Scientist: The target is a DUF488 domain-containing protein from the Bacillus cereus group.

Target sequence: MNGTLYCVCISRIKDLPDIDLKFFAVRVKKFLPDGWEYIDSLAPSKRLFSDTQNFKKEGSWNEESFQKFYKPRFRDEITNNHQAKADLKRMVLELRSGKDVAFACYCGNHQICHRGIIGEIFENVGFQVIYI

Starting minibinder: NLKHIIKILKFIIRLIKKSRGSEESIESVIRQLIKDMRKYKVSPKEIEKLVNVHVKEMGISKKQEKDLRRRIKKFMKKLQ

Computed backbone of the complex, before any changes:
Amino acid sequence: MNGTLYCVCISRIKDLPDIDLKFFAVRVKKFLPDGWEYIDSLAPSKRLFSDTQNFKKEGSWNEESFQKFYKPRFRDEITNNHQAKADLKRMVLELRSGKDVAFACYCGNHQICHRGIIGEIFENVGFQVIYI
Amino acid sequence: NLKHIIKILKFIIRLIKKSRGSEESIESVIRQLIKDMRKYKVSPKEIEKLVNVHVKEMGISKKQEKDLRRRIKKFMKKLQ
Repeated sequence: MNGTLYCVCISRIKDLPDIDLKFFAVRVKKFLPDGWEYIDSLAPSKRLFSDTQNFKKEGSWNEESFQKFYKPRFRDEITNNHQAKADLKRMVLELRSGKDVAFACYCGNHQICHRGIIGEIFENVGFQVIYI
Repeated sequence: NLKHIIKILKFIIRLIKKSRGSEESIESVIRQLIKDMRKYKVSPKEIEKLVNVHVKEMGISKKQEKDLRRRIKKFMKKLQ
């Protein structure tokens, strides 16, 4: 049986089971919890992050703008990023070995965050994903 | 796949058993359980059987068991 991917808000990491591979995937690293590995390859680019902040300032950050604007750009960034592909492969290999993986960001709502996009990618290839 | 349902159910039970699981985490994972029940076409009766098996296996208190069943019923109603 494959492991489970936990896509978790960083404020809820205490609720995780014991997990060896734990990625903290953010553009701006304010801190790094013990036992977590920082990666920026699976975080939005500086430009995409900045554009998202502008949507928020204008009050237009919602599921529609996420689906139509953010999600396609983030997927394109991942597809064109050699390090992102390598980090995704590390996650796949760990899951296929029967071990769980954690993927964390700051945002509390996975439905409008890159953590949700990563989760969807793994769901689409048959892995179980739990969102916390 | 029933194995996926069992894993998520056991995770919910663990959160409740520890008393450390945040309300937000428990709610989020129960919503995921309901979503996976629909995806794998697992009936409410099948979930009740799994709950019976795994609450005994994992050794939670009667109070914790009542809390688990109440939460699952609550979210199943919301999604009807």

Colleague: All structures and outcomes here are computed predictions that no measurement has verified.

Scientist: The first step is Lys7→Tyr with Val29→Met. Binder Lys7 hydrogen-bonds to target Thr4 and forms a salt bridge with Asp100, while Val29 rests against target Ile130. Is the variant predicted to bind more strongly?

Colleague: No, it appears to bind far more weakly, with no reliable pose predicted. Tyrosine cannot supply lysine's positive charge, which may contribute. The starting design remains the parent sequence.

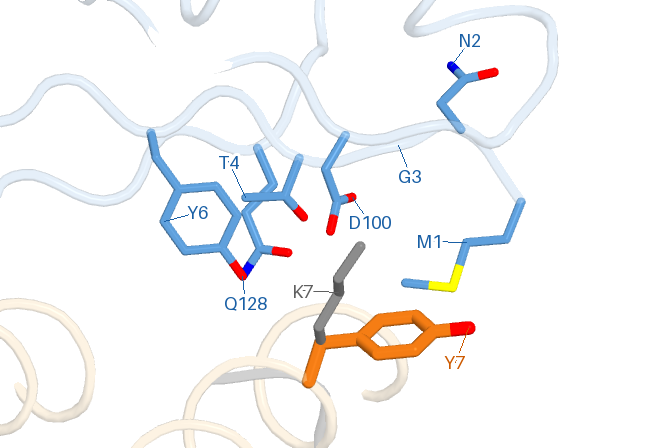
Lys7→Tyr, overlaid on the earlier pose, with the old side chain gray, the new orange and target residues, including Thr4 and Asp100, blue. The close-ups each come from a single predicted structure, whose polar contacts are dashed; the text goes by what most predictions agree on, which may be fewer bonds.

Scientist: Next come Arg14→His and Glu24→Asn. Arg14 has no lasting contact, and Glu24 forms a salt bridge with target Arg12. Summarise the binding consequence.

Colleague: Enhanced binding is predicted, and both replacements enter the parent sequence. His14 hydrogen-bonds to the backbone of target Asp15, Asn24 only grazes Arg12, and binder Lys7 gains contact with target Gln128. These gains may outweigh the lost salt bridge.

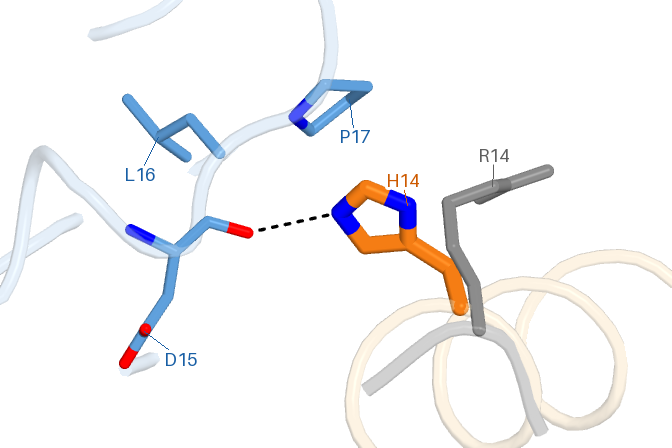
Arg14→His beside target Asp15, Leu16 and Pro17.

Scientist: Binder Arg20, in a loop, and Asp67, in helix 4, make no steady target contact. Does Arg20→Lys with Asp67→Glu reduce affinity?

Colleague: No, predicted affinity seems steady, and the parent sequence stays. Lys20 just brushes target Lys14 and Glu67 remains unengaged, so these charge-conserving replacements probably alter little.

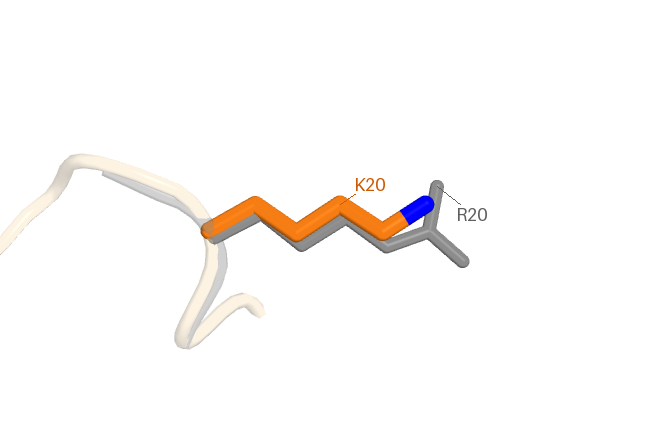
Arg20→Lys, with no target residue near enough to draw.

Scientist: In helix 1, Phe11 nestles among target Tyr6, Pro17, Ile130 and Ile132, and Leu15 lies against target Asp15. How would binding shift with Phe11→Leu and Leu15→His?

Colleague: It is expected to weaken greatly, so neither is kept. No dependable pose emerges, but leucine may cover that hydrophobic patch less fully than a phenyl ring.

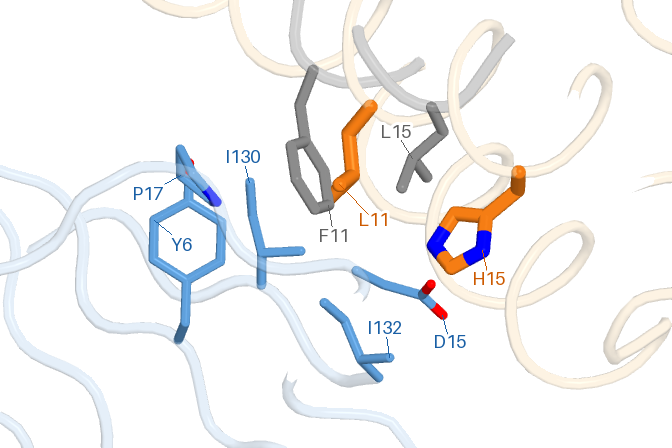
Phe11→Leu and Leu15→His near target Tyr6, Asp15 and Ile130.

Scientist: In the same helix, His4 touches target Gln128 and makes a backbone hydrogen bond to it, while Ile8 meets target Ile130. Is binding preserved with His4→Phe and Ile8→Tyr?

Colleague: Preserved and improved, by prediction, so both join the parent sequence. The same contacts persist. The larger aromatic side chains may cover this stretch of target better, though neither can be credited alone.

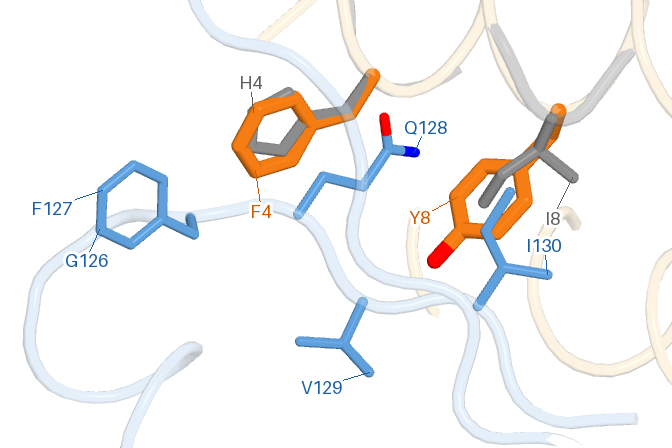
His4→Phe and Ile8→Tyr along target Phe127, Gln128 and Ile130.

Scientist: Now take Lys7→Arg, Phe11→Val and Asn24→Glu. Lys7 contacts target Thr4, Asp100 and Gln128, Phe11 fills the hydrophobic patch, and Asn24 skims target Arg12. Is stronger binding predicted?

Colleague: No, modelled binding is weaker, and the parent sequence stands. Arg7 keeps the Asp100 salt bridge and Glu24 restores the one to Arg12, but Val11 reaches only target Tyr6. Binder His14, Lys18 and Ser22 also lose contacts with target Asp15. Charge pairing apparently cannot offset these losses.

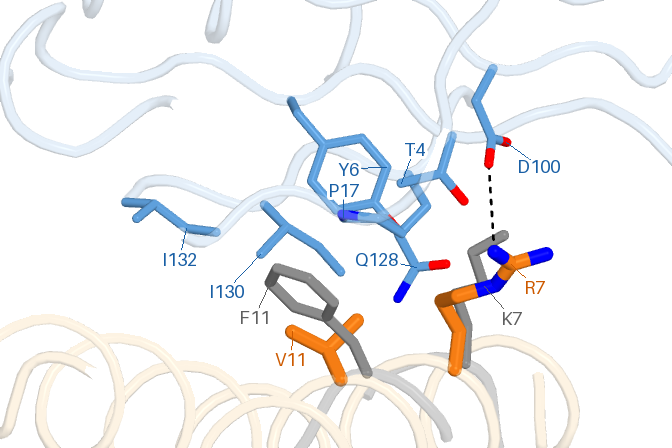
Lys7→Arg and Phe11→Val near target Tyr6, Asp100 and Ile130.

Scientist: Binder Lys3 touches target Met1, loop residue Ser22 hydrogen-bonds to target Asp15, and Phe75 in helix 4 has no stable target contact. Summarise the consequence of Lys3→Gln, Ser22→Ala and Phe75→Met.

Colleague: Computed binding is enhanced, and all three pass into the parent sequence. Gln3 still touches Met1, Ala22 gives up the hydrogen bond, and Met75 remains unengaged. The contacts don't explain the gain.

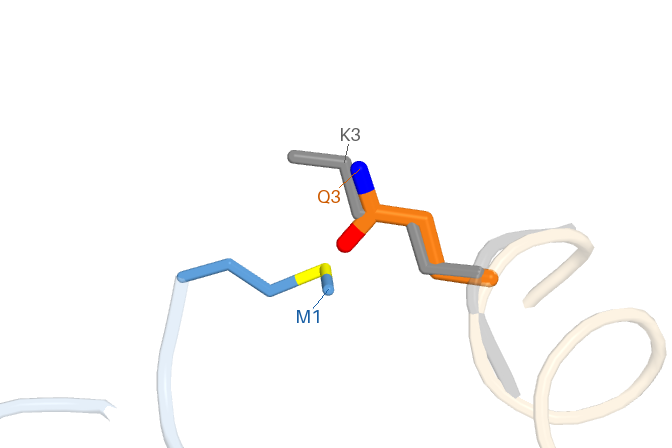
Lys3→Gln beside target Met1.

Scientist: Binder His14 bonds to target Asp15's backbone. Ser25, in helix 2, also hydrogen-bonds to that aspartate and sits against it and target Ile132. Does His14→Lys with Ser25→Asn reduce affinity?

Colleague: Yes, predicted affinity falls sharply, and both are dropped. Lys14 loses the backbone bond, while Asn25 keeps its hydrogen bond but no longer nestles against Asp15. Binder Lys18 gains a salt bridge there, suggesting that close fit around Asp15 matters more than added charge.

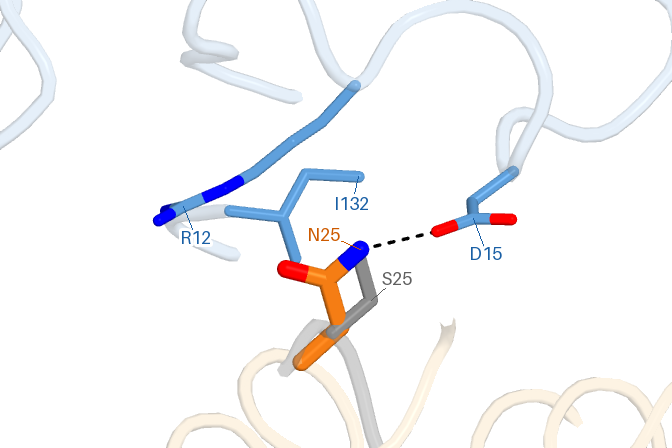
Ser25→Asn among target Arg12, Asp15 and Ile132.

Scientist: How would binding shift with Tyr8→Val, Ser25→Lys and Ser28→Tyr? Tyr8 covers target Ile130, Ser25 meets target Asp15 and Ile132, and Ser28 hydrogen-bonds to target Tyr131's backbone.

Colleague: It would likely weaken severely in the prediction, so none is retained. The binder moves: Lys25 bonds to target Gly108's backbone, Tyr28 reaches target His110 and Gln111, and Val8 hardly meets Ile130. Binder positions 28 and 32 both lose their bonds to Tyr131. Bulky replacements for the serines may push helix 2 out of place.

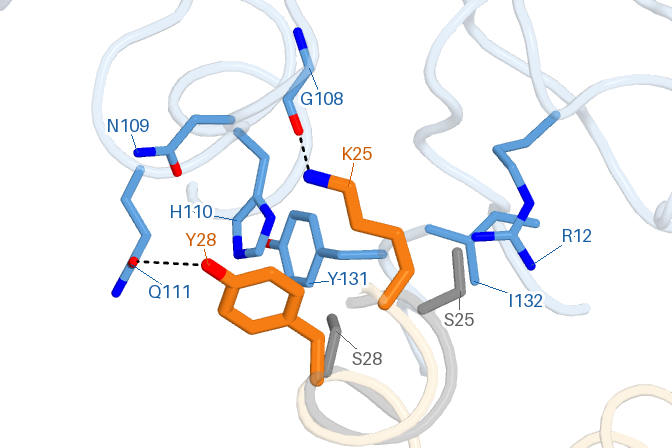
Ser25→Lys and Ser28→Tyr near target Gly108, His110 and Gln111, with the old binder overlaid on the new pose.

Scientist: Is binding preserved with Gln3→Met, Asn24→Trp and Ser28→Glu? Gln3 touches target Met1, Asn24 grazes target Arg12, and Ser28 bonds to target Tyr131.

Colleague: Yes, it is predicted to be essentially preserved, and the parent sequence is unchanged. Met3 keeps Met1, and Trp24 lies against target Arg12 and Ile132. Glu28 loses the backbone bond, and binder Lys7 trades target Thr4 and Asp100 for Met1 and Asn2. Gains and losses plausibly cancel.

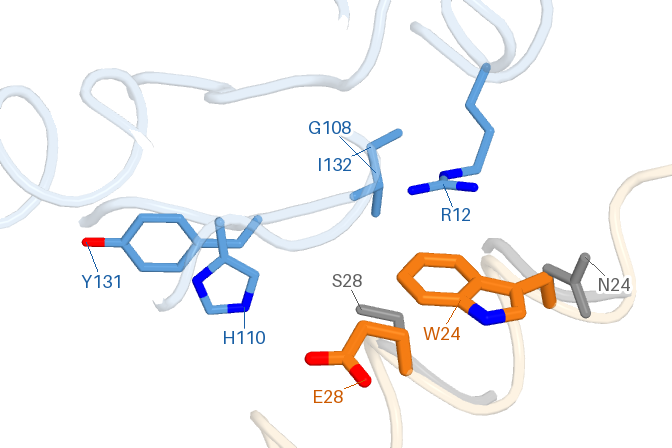
Asn24→Trp and Ser28→Glu near target Arg12, Tyr131 and Ile132.

Scientist: Consider Phe4→Gln, Phe11→Pro and His14→Leu. Phe4 lies on target Phe127 and Gln128, Phe11 on the hydrophobic patch, and His14 bonds to target Asp15. Is this variant predicted to bind more strongly?

Colleague: No, modelled binding is far weaker, and it is set aside. Gln4 and Leu14 hold no steady contact, Pro11 meets only target Ile130, and binder Gln3 and Lys7 lose contacts too. Proline may also distort helix 1.

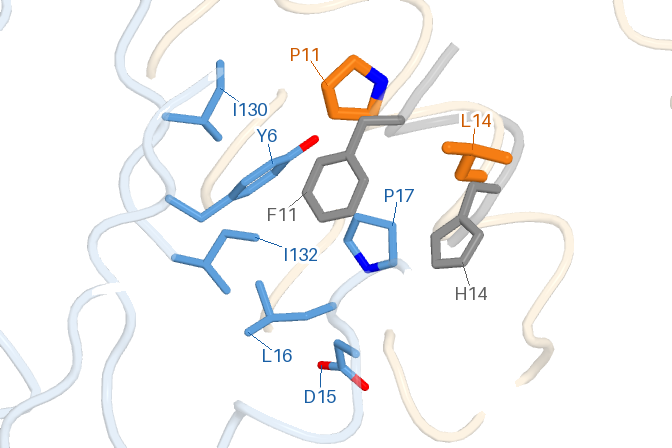
Phe11→Pro and His14→Leu near target Asp15, Pro17 and Ile130.

Scientist: Binder Tyr8 and Phe11 share target Ile130, with Phe11 spanning the rest of the patch. Summarise the consequence of Tyr8→Leu with Phe11→Leu.

Colleague: Reduced binding is predicted, so the parent sequence keeps both rings. Each leucine contacts only Ile130, and binder His14, Ser25 and Val29 each lose a contact. Hydrophobicity without the rings' reach seems insufficient.

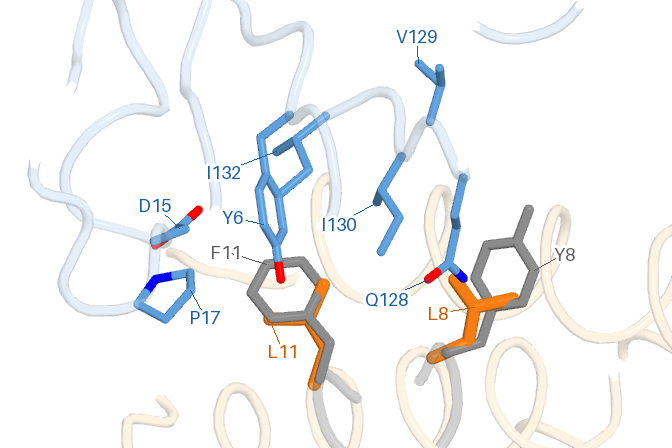
Tyr8→Leu and Phe11→Leu near target Tyr6, Ile130 and Ile132.

Scientist: Does Lys7→Asn with Phe11→Lys reduce affinity? Lys7 pairs with target Asp100, and Phe11 occupies the patch around target Tyr6.

Colleague: Yes, computed affinity drops steeply, and neither is adopted. The pose is uncertain, but asparagine cannot form the salt bridge, and burying lysine's charge among hydrophobic residues is probably costly.

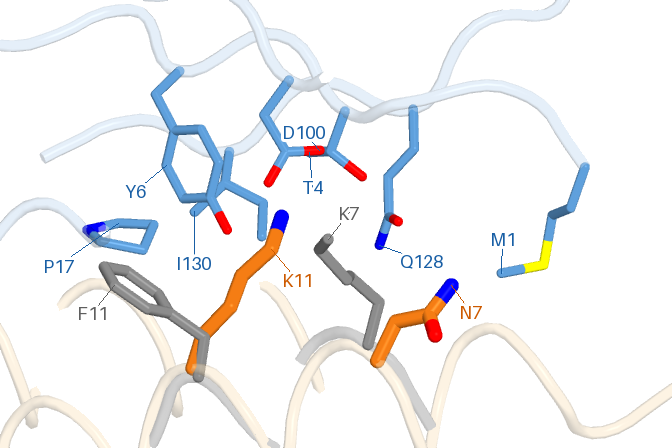
Lys7→Asn and Phe11→Lys, overlaid on the earlier pose, near target Tyr6, Asp100 and Ile130.

Scientist: How would binding shift with Phe4→Gln, Phe11→Val and Lys18→Trp? Phe4 contacts target Phe127 and Gln128, Phe11 spans the patch, and Lys18 skims target Lys14 and Leu16.

Colleague: It is expected to weaken greatly, leaving the parent sequence in place. Gln4 keeps Gln128 but loses Phe127, Val11 retains only target Tyr6, and Trp18 finds no steady partner. Binder His14 also loses its backbone bond. Removing both rings probably sacrifices too much packing.

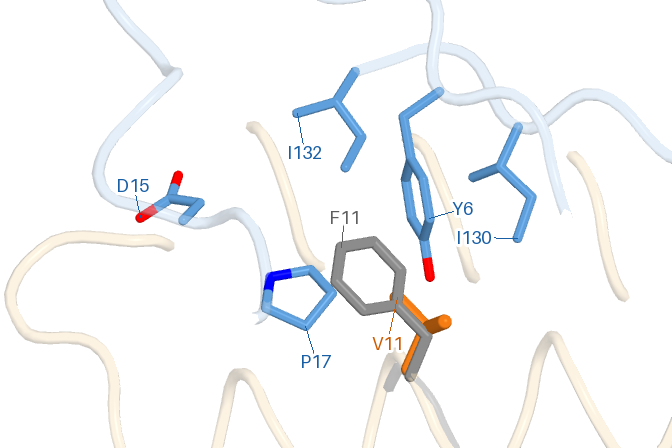
Phe11→Val near target Tyr6, Pro17, Ile130 and Ile132.

Scientist: Is binding preserved with Tyr8→His, Phe11→Tyr and Leu15→Glu? The old residues touch target Ile130, the hydrophobic patch and target Asp15, respectively.

Colleague: No, predicted binding is much reduced, and none carries forward. Without a trustworthy pose the reasons are tentative: Glu15 may repel target Asp15, and Tyr11's hydroxyl may suit the patch poorly.

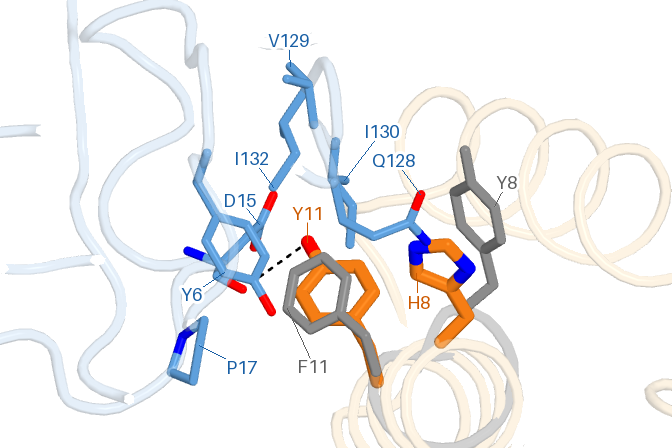
Tyr8→His and Phe11→Tyr near target Tyr6, Gln128 and Ile130.

Scientist: Another step pairs Phe4→Trp with Phe11→Val, replacing the rings on target Phe127 and Gln128 and on the patch. Is stronger binding predicted?

Colleague: No, it is predicted to be weaker, so the parent sequence holds. Trp4 keeps only the backbone bond to Gln128, and Val11 only target Tyr6, although binder His14 gains target Leu16 and Pro17. Valine again seems too short to span the patch.

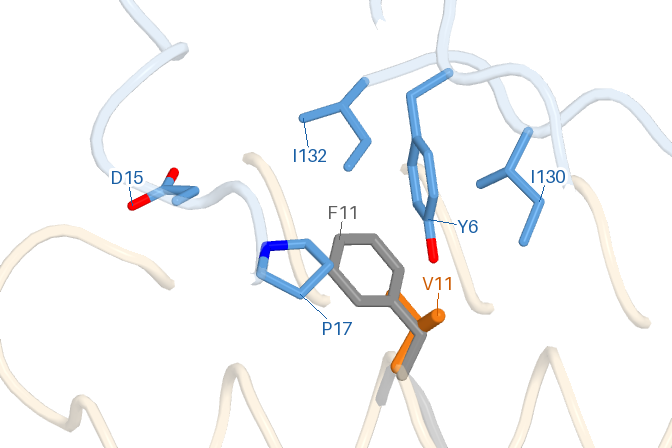
Phe11→Val beside target Tyr6, Asp15, Pro17 and Ile132.

Scientist: Does combining Gln3→Arg, Lys7→Trp and Leu15→Arg reduce affinity? Gln3 touches target Met1, Lys7 pairs with target Asp100, and Leu15 rests on target Asp15.

Colleague: Yes, modelled affinity decreases greatly, and the variant is discarded. No pose is reliable enough to show why, though tryptophan cannot keep the salt bridge and arginine may fit poorly in leucine's place.

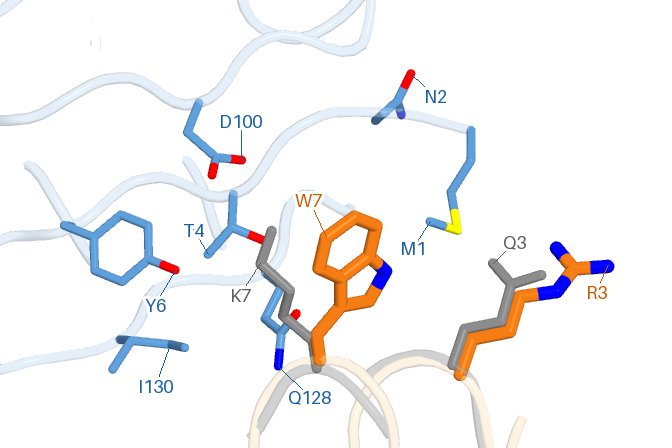
Gln3→Arg and Lys7→Trp, overlaid on the earlier pose, near target Met1, Thr4 and Asp100.

Scientist: Which design comes out best overall?

Colleague: The one carrying Lys3→Gln, His4→Phe, Ile8→Tyr, Arg14→His, Ser22→Ala, Glu24→Asn and Phe75→Met. Its interface is confidently modelled, and it is predicted to bind far better than the start.

Final sequence: NLQFIIKYLKFIIHLIKKSRGAENSIESVIRQLIKDMRKYKVSPKEIEKLVNVHVKEMGISKKQEKDLRRRIKKMMKKLQ

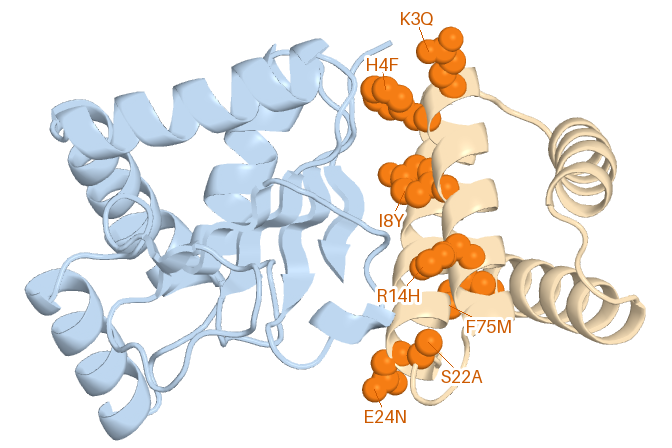
The final complex, with the target pale blue, the binder pale orange and side chains that differ from the start as orange spheres.

Scientist: What does this target want from a binder?

Colleague: The predictions favor phenylalanine at binder position 11, spanning target Tyr6, Pro17, Ile130 and Ile132. Every variant replacing it fares worse, though always alongside other replacements. Along helix 1, they favor aromatic Phe4 and Tyr8 over target Phe127, Gln128 and Ile130, a positive side chain at 7 near target Asp100, and hydrogen-bonding His14 and nonpolar Leu15 at target Asp15.

On helix 2, they favor a small, polar Ser25 by target Asp15, Val29 against target Ile130, and Ser28 and Gln32 bonding to target Tyr131's backbone. Binder positions 3, 24 and 28 tolerate some change. The predictions argue against smaller, polar or helix-breaking residues at 11, uncharged ones at 7, charged ones at 15, and bulk at 25 and 28 together.